Mutating a nanobody against a Limosilactobacillus acylphosphatase

The target is an acylphosphatase from an unclassified Limosilactobacillus: MLNYHFHVYGRVQGVGFRGTVYYTATKLGLTGFVRNENDGSVYIEIQGSAKAMQKFSDQLDRGMTPYARISKIEKTSGQLTDYRAFTIEY

The starting binder is a nanobody, numbered sequentially along its chain rather than by an antibody scheme: QVQLQESGGGLVQPGGSLRLSCAASGLIESIPFMGWFRQAPGKEREFVAMIVGPIGFTDYADSVKGRFTISRDNGKNTVYLQMDSLKPEDTAVYYCAAYRLILDSDGHVVWYASWGQGTQVTVSS

The predicted pose of the binder on its target:
């Protein structure tokens, strides 16, 4: 079980990015949340198996959706947390 | 095979309203991600709005936020885009899209999108 925190920068708000993250994480069986940040970035806390996390990370590195433009991703490890599902926070 | 049919486009004056509809048919047991995109002449196709089925999450491009509302009927076969306070810059062909993410045999996430034929919206005095 891995827990990662991602800060994603670029043209990532107002382009359907959070919905795509939610769908991808859910299809992979990962838990956590995604939200928009006031600085225009997107913040992700995500938790699950190492194999599912690698697939999520690969998709994120490829841009997640063709309509987003990621300029930088900051990744840190986090503590395991009691998430029930993957959610979108407003 | 998902088939999408847009309707509701037309000519309106600035400040006017239109409601676009997207009827989905074919093998659509659940389409958890549907949205609207638009393309003006000589420009890239751009994101307008999306709705994610099970949770009802909606997202909008900044240029339409507060003026456009995406919604879905209870039958889950039709998605709407209510467009209010229309401006000349909203002139475009509007496309409905249904997205699915599929894990391929290598475990990669692949975007699979179905598109409608488009409906013209023209905002002109």
């Amino acid at each position: 079980m891995l827990n990662y925190h991602f800060h994603v920068y670029g043209r990532v708000q107002g382009v359907g990015f959070r919905g795509t993250v939610y769908y991808t994480a859910t299809k992979l069986g990962l838990t956590g949340f995604v939200r928009n940040e006031n600085d225009g970035s997107v913040y992700i806390e995500i938790q699950g198996s190492a194999k599912a996390m690698q697939k999520f990370s690969d998709q994120l590195d490829r841009g997640m959706t063709p309509y987003a433009r990621i300029s930088k991703i900051e990744k840190t490890s986090g503590q395991l947390t009691d998430y029930r599902a993957f959610t979108i926070e407003y | 095979q998902v088939q999408l049919q847009e309707s509701g486009g037309g000519l309106v004056q600035p400040g006017g309203s239109l409601r676009l509809s997207c009827a989905a048919s074919g093998l659509i047991e659940s389409i958890p991600f549907m949205g609207w995109f638009r393309q003006a002449p000589g420009k890239e196709r751009e994101f307008v709005a999306m709705i994610v089925g099970p949770i009802g999450f909606t997202d909008y491009a900044d240029s339409v936020k507060g003026r456009f509302t995406i919604s879905r009927d209870n039958g889950k076969n039709t998605v709407y885009l209510q467009m209010d306070s229309l401006k000349p810059e909203d002139t475009a062909v509007y496309y409905c899209a249904a997205y699915r993410l599929i894990l391929d045999s290598d475990g990669h996430v692949v975007w699979y999108a179905s598109w409608g034929q488009g409906t013209q919206v023209t905002v002109s005095s």

The site centers on a target helix bearing R18, G19, T20, Y22, Y23, T24, K27 and L28. Around it lie the G14–G16 loop, a second helix with K55, Q59 and R62, a loop with M64, T65 and Y67, and the terminal I88 and Y90. The nanobody lays CDR1 on T20 and Y23, CDR2 from G16 to Y22 and I88, and CDR3 between the helices, while its framework covers the first loop and Y67. All structures and outcomes here are computed, and none has been confirmed by experiment.

1. The V52I/D59N/G107L/W111P mutant is predicted to bind less avidly than the starting design. In CDR2, D59 pairs with the target's R18 and hydrogen bonds to its G16 backbone, and neutral asparagine does neither. I52 moves from the target's G19 and Y22 to Y23. In CDR3, proline gives up the contacts of W111 with the target's T20 and M64, while L107 stays peripheral. Any of these losses could contribute.

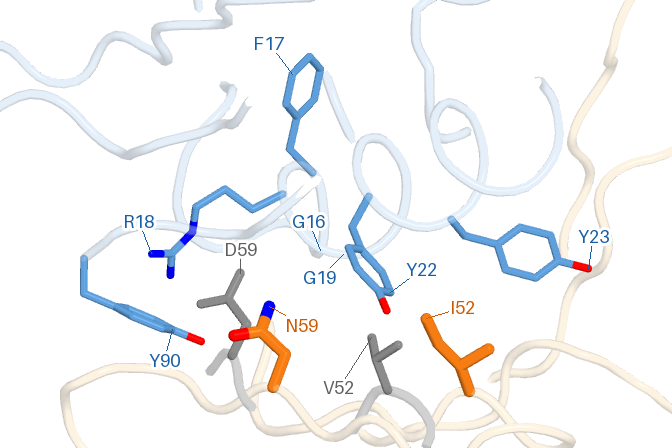
D59N and V52I near the target's G16, R18, Y22 and Y23, with old side chains gray, new ones orange and target residues blue. The close-ups each come from a single predicted structure, whose polar contacts are dashed; the text follows the consensus of the predictions, so the two can differ.

2. D59Y/Y99G/G107Q/W111E is predicted to diminish binding severely. The variant has no reliable docked arrangement, so there are no new contacts to read. It removes both the acid that pairs with the target's R18 and a large CDR3 ring, but the blame cannot be apportioned.

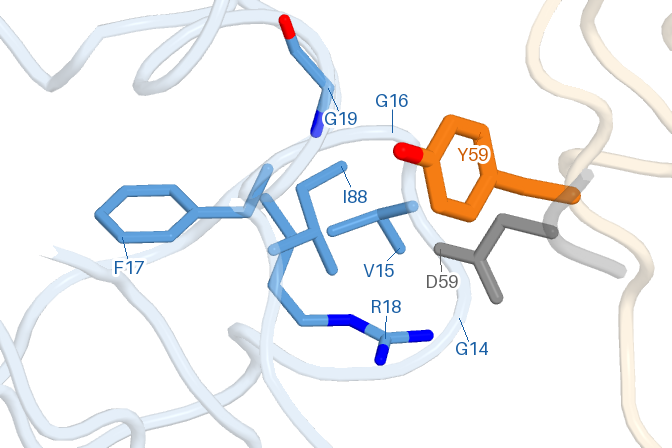
D59Y with the target's G14 through G19 and I88.

3. If you make F33L/I55M/Y99F/L101V, predicted binding stays put. In CDR1, L33 keeps the target's T20 and adds Y23. In CDR3, F99 settles against the target's Y67, and V101 trades T24 for K27. In CDR2, M55 lets go of the target's Y22 and I88. These hydrophobic swaps may simply offset one another.

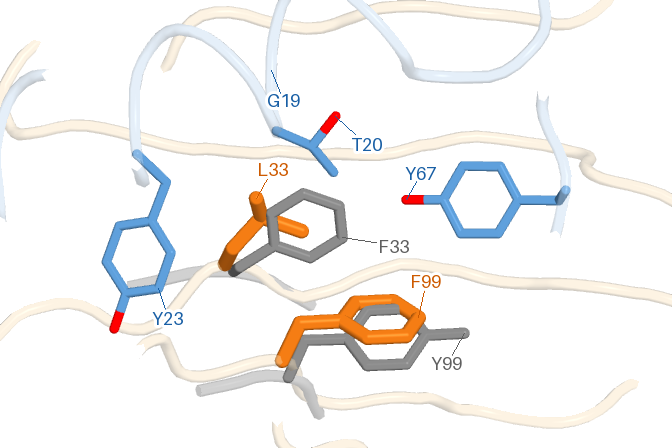
F33L and Y99F with the target's T20, Y23 and Y67.

4. F57I/D59N/Y99I/W111L has a roughly neutral influence on modelled binding, although the contacts change considerably. I57, in CDR2, leaves the target's R18, G19 and I88 for Y22. N59 loses the salt bridge but hydrogen bonds to the target's G19 backbone, L111 lies against Y23 and M64, and I99 only brushes Y23. New CDR1 contacts, including a salt bridge from E29 to the target's K27, may compensate. We stay with the starting design.

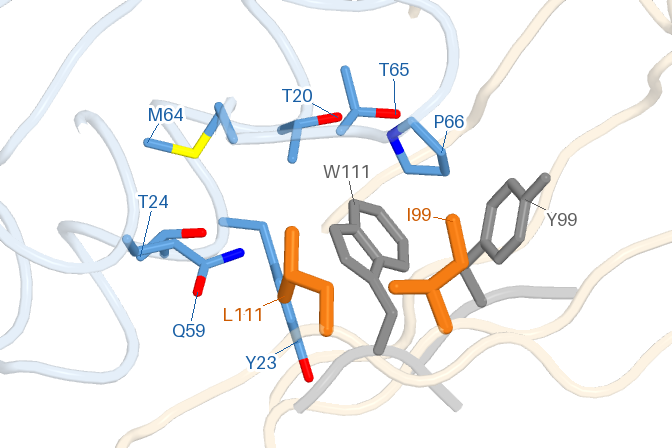
W111L and Y99I with the target's T20, Y23 and M64.

5. The V109F mutant is expected to bind about as well as the working design. This CDR3 valine rests on the target's L28 and Q59, and phenylalanine keeps L28 while exchanging Q59 for K55. There seems to be room for a ring, but little reward.

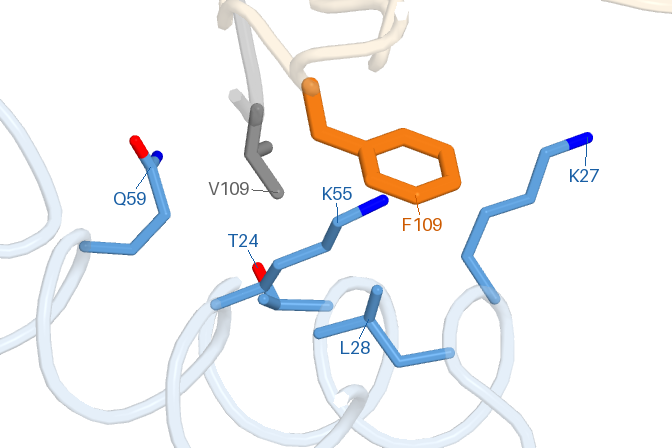
V109F with the target's L28, K55 and Q59.

6. According to the model, F57I alone likely weakens binding. The phenylalanine spans the target's R18, G19 and I88, whereas isoleucine retains only I88, and the binder's I55 also loses the target's Y22. A flat ring probably covers the arginine stem and exposed glycine better than a branched chain, which suggests that the other changes in variant 4 mask a cost.

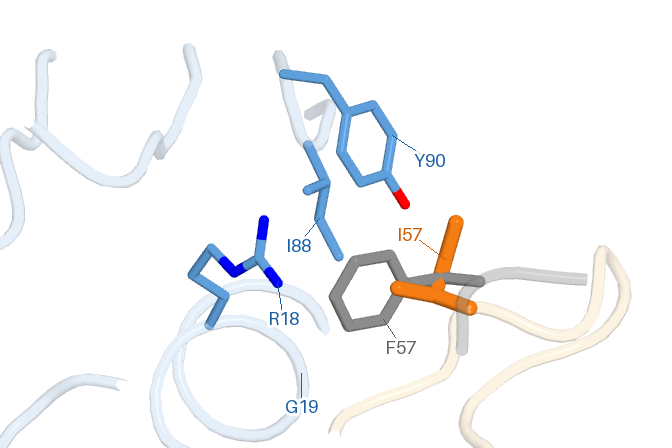
F57I with the target's R18, G19, I88 and Y90.

7. Make W111Q, and computed binding holds about steady. Tryptophan lies on the target's T20 and hydrogen bonds to the M64 backbone, while glutamine merely grazes Q59 and M64. The contacts do not explain this tolerance, but the indole appears dispensable here.

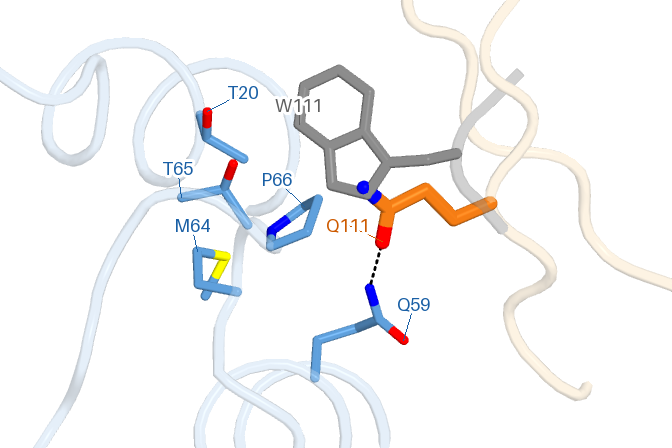
W111Q with the target's T20, Q59 and M64.

8. I28V/P32A/P54S/H108R favors binding in the prediction and becomes the working design. The mutated sites reveal little: V28 in CDR1 stays off the target, A32 touches its Y23 as proline does, and S54 in CDR2 still skims Y22. In CDR3, R108 even brings a positive charge near the target's R62. The gains lie elsewhere, with D59, L101 and W111 picking up the target's G16, K27 and Y23, respectively. Removing two prolines may let the loops settle, but no single mutation can be credited.

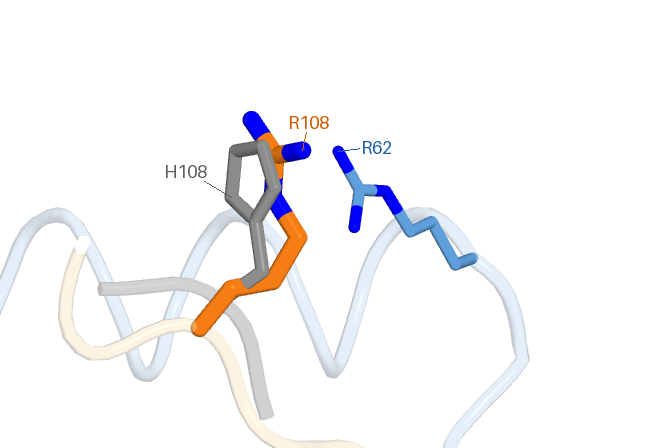
H108R beside the target's R62.

9. The Y99L mutant is predicted to bind less avidly than the new working design. Tyrosine at this CDR3 position makes only glancing contact with the target's Y67, and leucine makes no lasting contact at all. So small a loss hardly explains the drop; the tyrosine may also support its own loop.

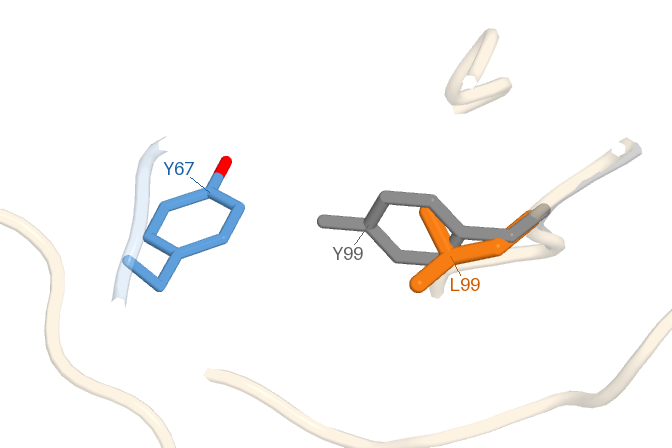
Y99L near the target's Y67.

10. I55E/F57H/Y99E/V109L is predicted to reduce binding. E55 loosens the hydrophobic contact with the target's Y22. H57 reaches Y22 and keeps I88, but gives up R18, G19 and Y90, all of which F57 covers in the working design. E99 hydrogen bonds to the target's Y67, and L109 keeps L28 and adds a backbone bond to R62 while losing T24 and Q59. The more polar CDR2 plausibly costs more than these bonds return.

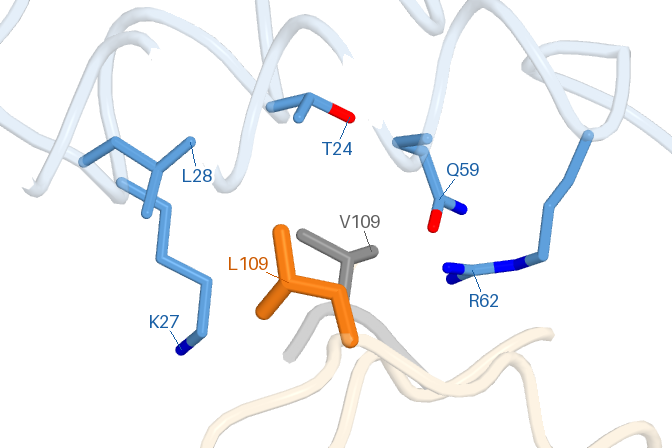
V109L with the target's K27, L28, Q59 and R62.

11. With V52T/I55F/F57I/Y99F, expected binding falls sharply. T52, F55 and I57 all lie against the target's Y22, and F99 meets Y67. However, position 57 again releases the target's R18 and G19, along with Y90, and the binder's D59 loses its hold on G16. Crowding around Y22 seems a poor substitute for covering the start of the helix.

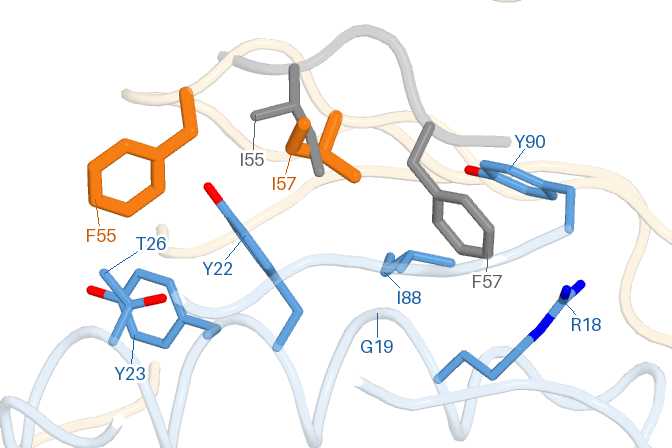
F57I and I55F with the target's R18, G19, Y22 and I88.

12. L103Y, in CDR3, is predicted to favor binding, and we carry it forward. Leucine only brushes the target's L28, and tyrosine does little more, lightly touching L28 and K55. Elsewhere, V52 gains the target's G19, D59 gains G14, and W111 recovers its bond to the M64 backbone. The benefit may be indirect, with a partly polar ring suiting the rim and improving the overall seating.

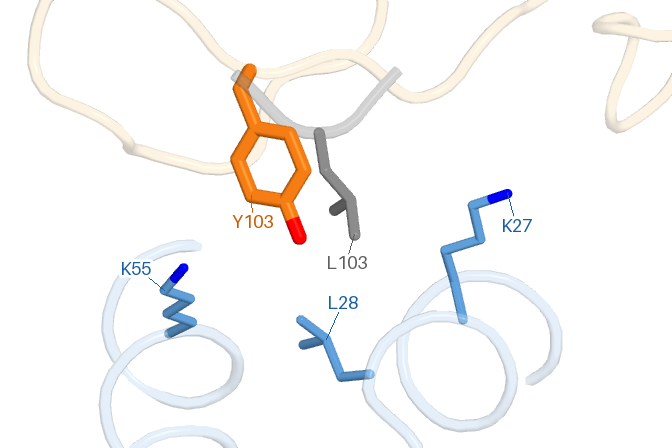
L103Y with the target's K27, L28 and K55.

13. The A32M/F57T/V109E/V110S mutant is expected to bind far less avidly than the working design. The nanobody shifts on the target, and T57 contacts Y22 in place of the whole R18, G19, I88 and Y90 patch. M32 keeps the target's Y23, while S110 in CDR3 loses its faint contacts. E109 forms a salt bridge with the target's K27, evidently not enough to rescue the combination.

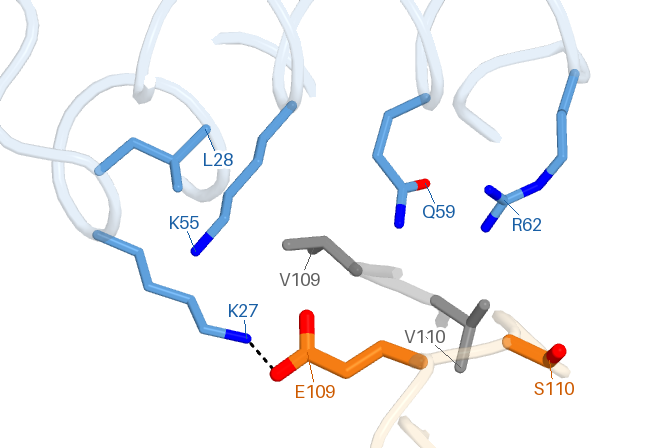
V109E and V110S with the target's K27, Q59 and R62.

14. F57V by itself greatly diminishes computed binding. Valine abandons the same four target residues for Y22, and again the nanobody moves, with V52 losing the target's G19, I55 losing Y22 and framework F37 losing Y67. That one substitution does this suggests the ring helps set the docking orientation.

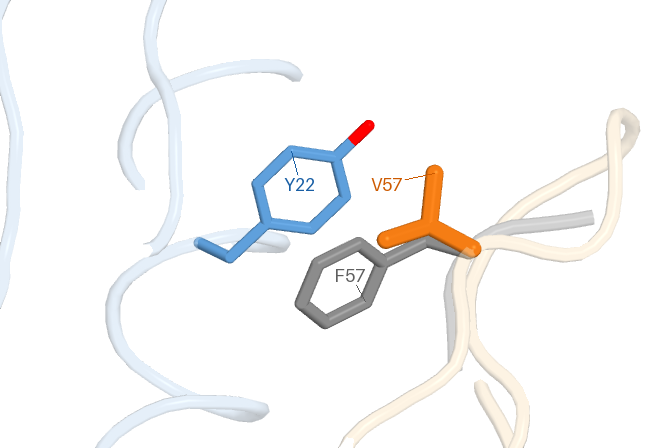
F57V beside the target's Y22, with the old binder superposed on the new pose.

15. If you make A32L/V52Q/I55K/F57M, predicted binding drops steeply. No dependable pose emerges. Two hydrophobic CDR2 residues facing the target's Y22 become polar and the ring at 57 is gone, which are plausible causes, though untested separately in this combination.

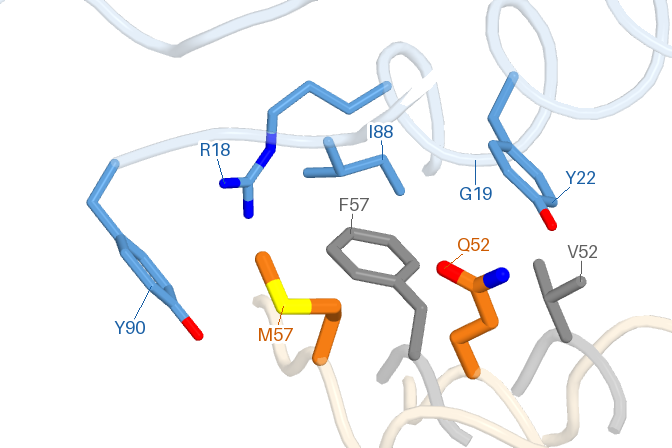
F57M and V52Q with the target's R18, G19, Y22 and I88.

16. V109L on its own favors modelled binding and joins the working design. By this stage the valine contributes only a backbone hydrogen bond to the target's R62. Leucine keeps it, adds another to Q59, and reaches K27 and L28, while the binder's G107 gains a backbone bond to the target's K55. The extra length probably seats CDR3 between the helices, a benefit that the accompanying mutations may hide in variant 10.

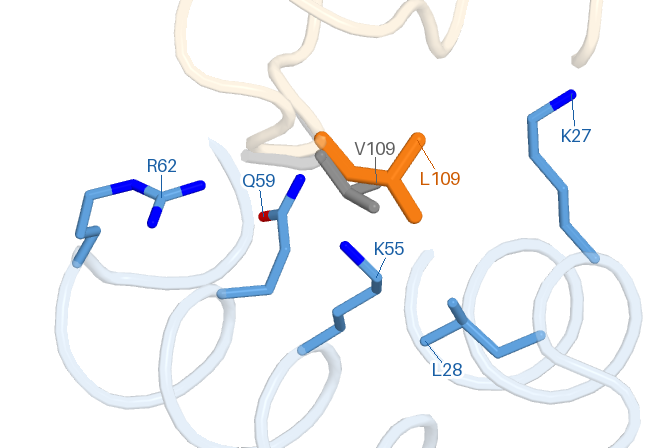
V109L with the target's K27, L28, K55, Q59 and R62.

17. The F57K mutant is expected to bind much less avidly than the working design. Lysine retains the target's I88 but loses R18 and G19, and framework F47 slips off the target's Y67. A flexible chain presumably cannot replace the ring's flat face, and its charge is a poor match for R18.

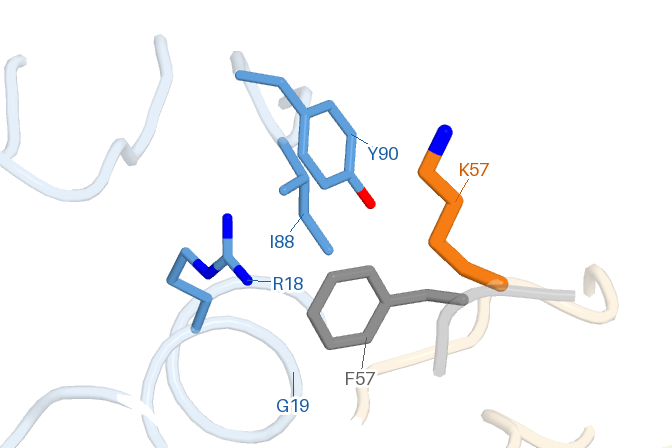
F57K with the target's R18, G19, I88 and Y90.

The best design is variant 16, which carries I28V/P32A/P54S/L103Y/H108R/V109L. It has a confidently modelled interface and is predicted to bind far better than the start: QVQLQESGGGLVQPGGSLRLSCAASGLVESIAFMGWFRQAPGKEREFVAMIVGSIGFTDYADSVKGRFTISRDNGKNTVYLQMDSLKPEDTAVYYCAAYRLIYDSDGRLVWYASWGQGTQVTVSS

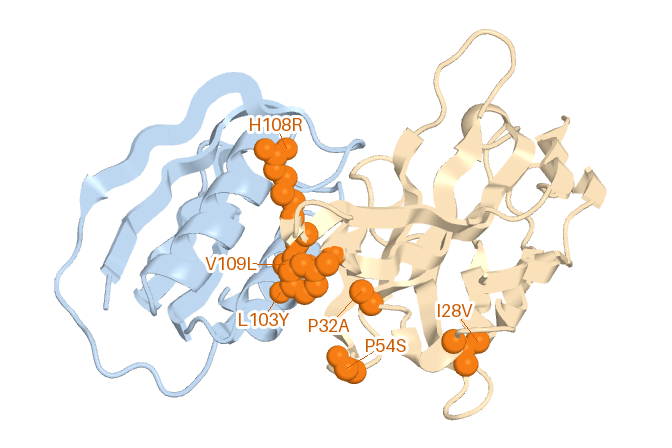
The final complex, with the target pale blue, the binder pale orange and side chains that differ from the start as orange spheres.

For this target, the predictions favor above all a phenylalanine at binder position 57, lying across the target's R18, G19 and I88. Every single substitution there, whether branched or basic, lowers predicted binding. The final interface surrounds it with hydrophobic M50, V52 and I55 on the target's G16, G19 and Y22, while F33, F37 and F47 cover T20, Y67 and the first loop. The binder's D59 suits the target's R18 and G16 backbone, although its value is never isolated and one asparagine combination is tolerated.

In CDR3, the predictions favor leucine at 109 against the target's K27 and L28, tyrosine at 103 on the rim, and tyrosine over leucine at 99. L101 covers the target's Y23, T24 and K27, and W111, despite its contacts, can give way to glutamine in the starting design. V28, A32, S54 and R108 are supported only as a set. The models argue against losing the ring at 57, against combinations that make the hydrophobic face of CDR2 polar, and against counting on a new salt bridge to make up for lost packing.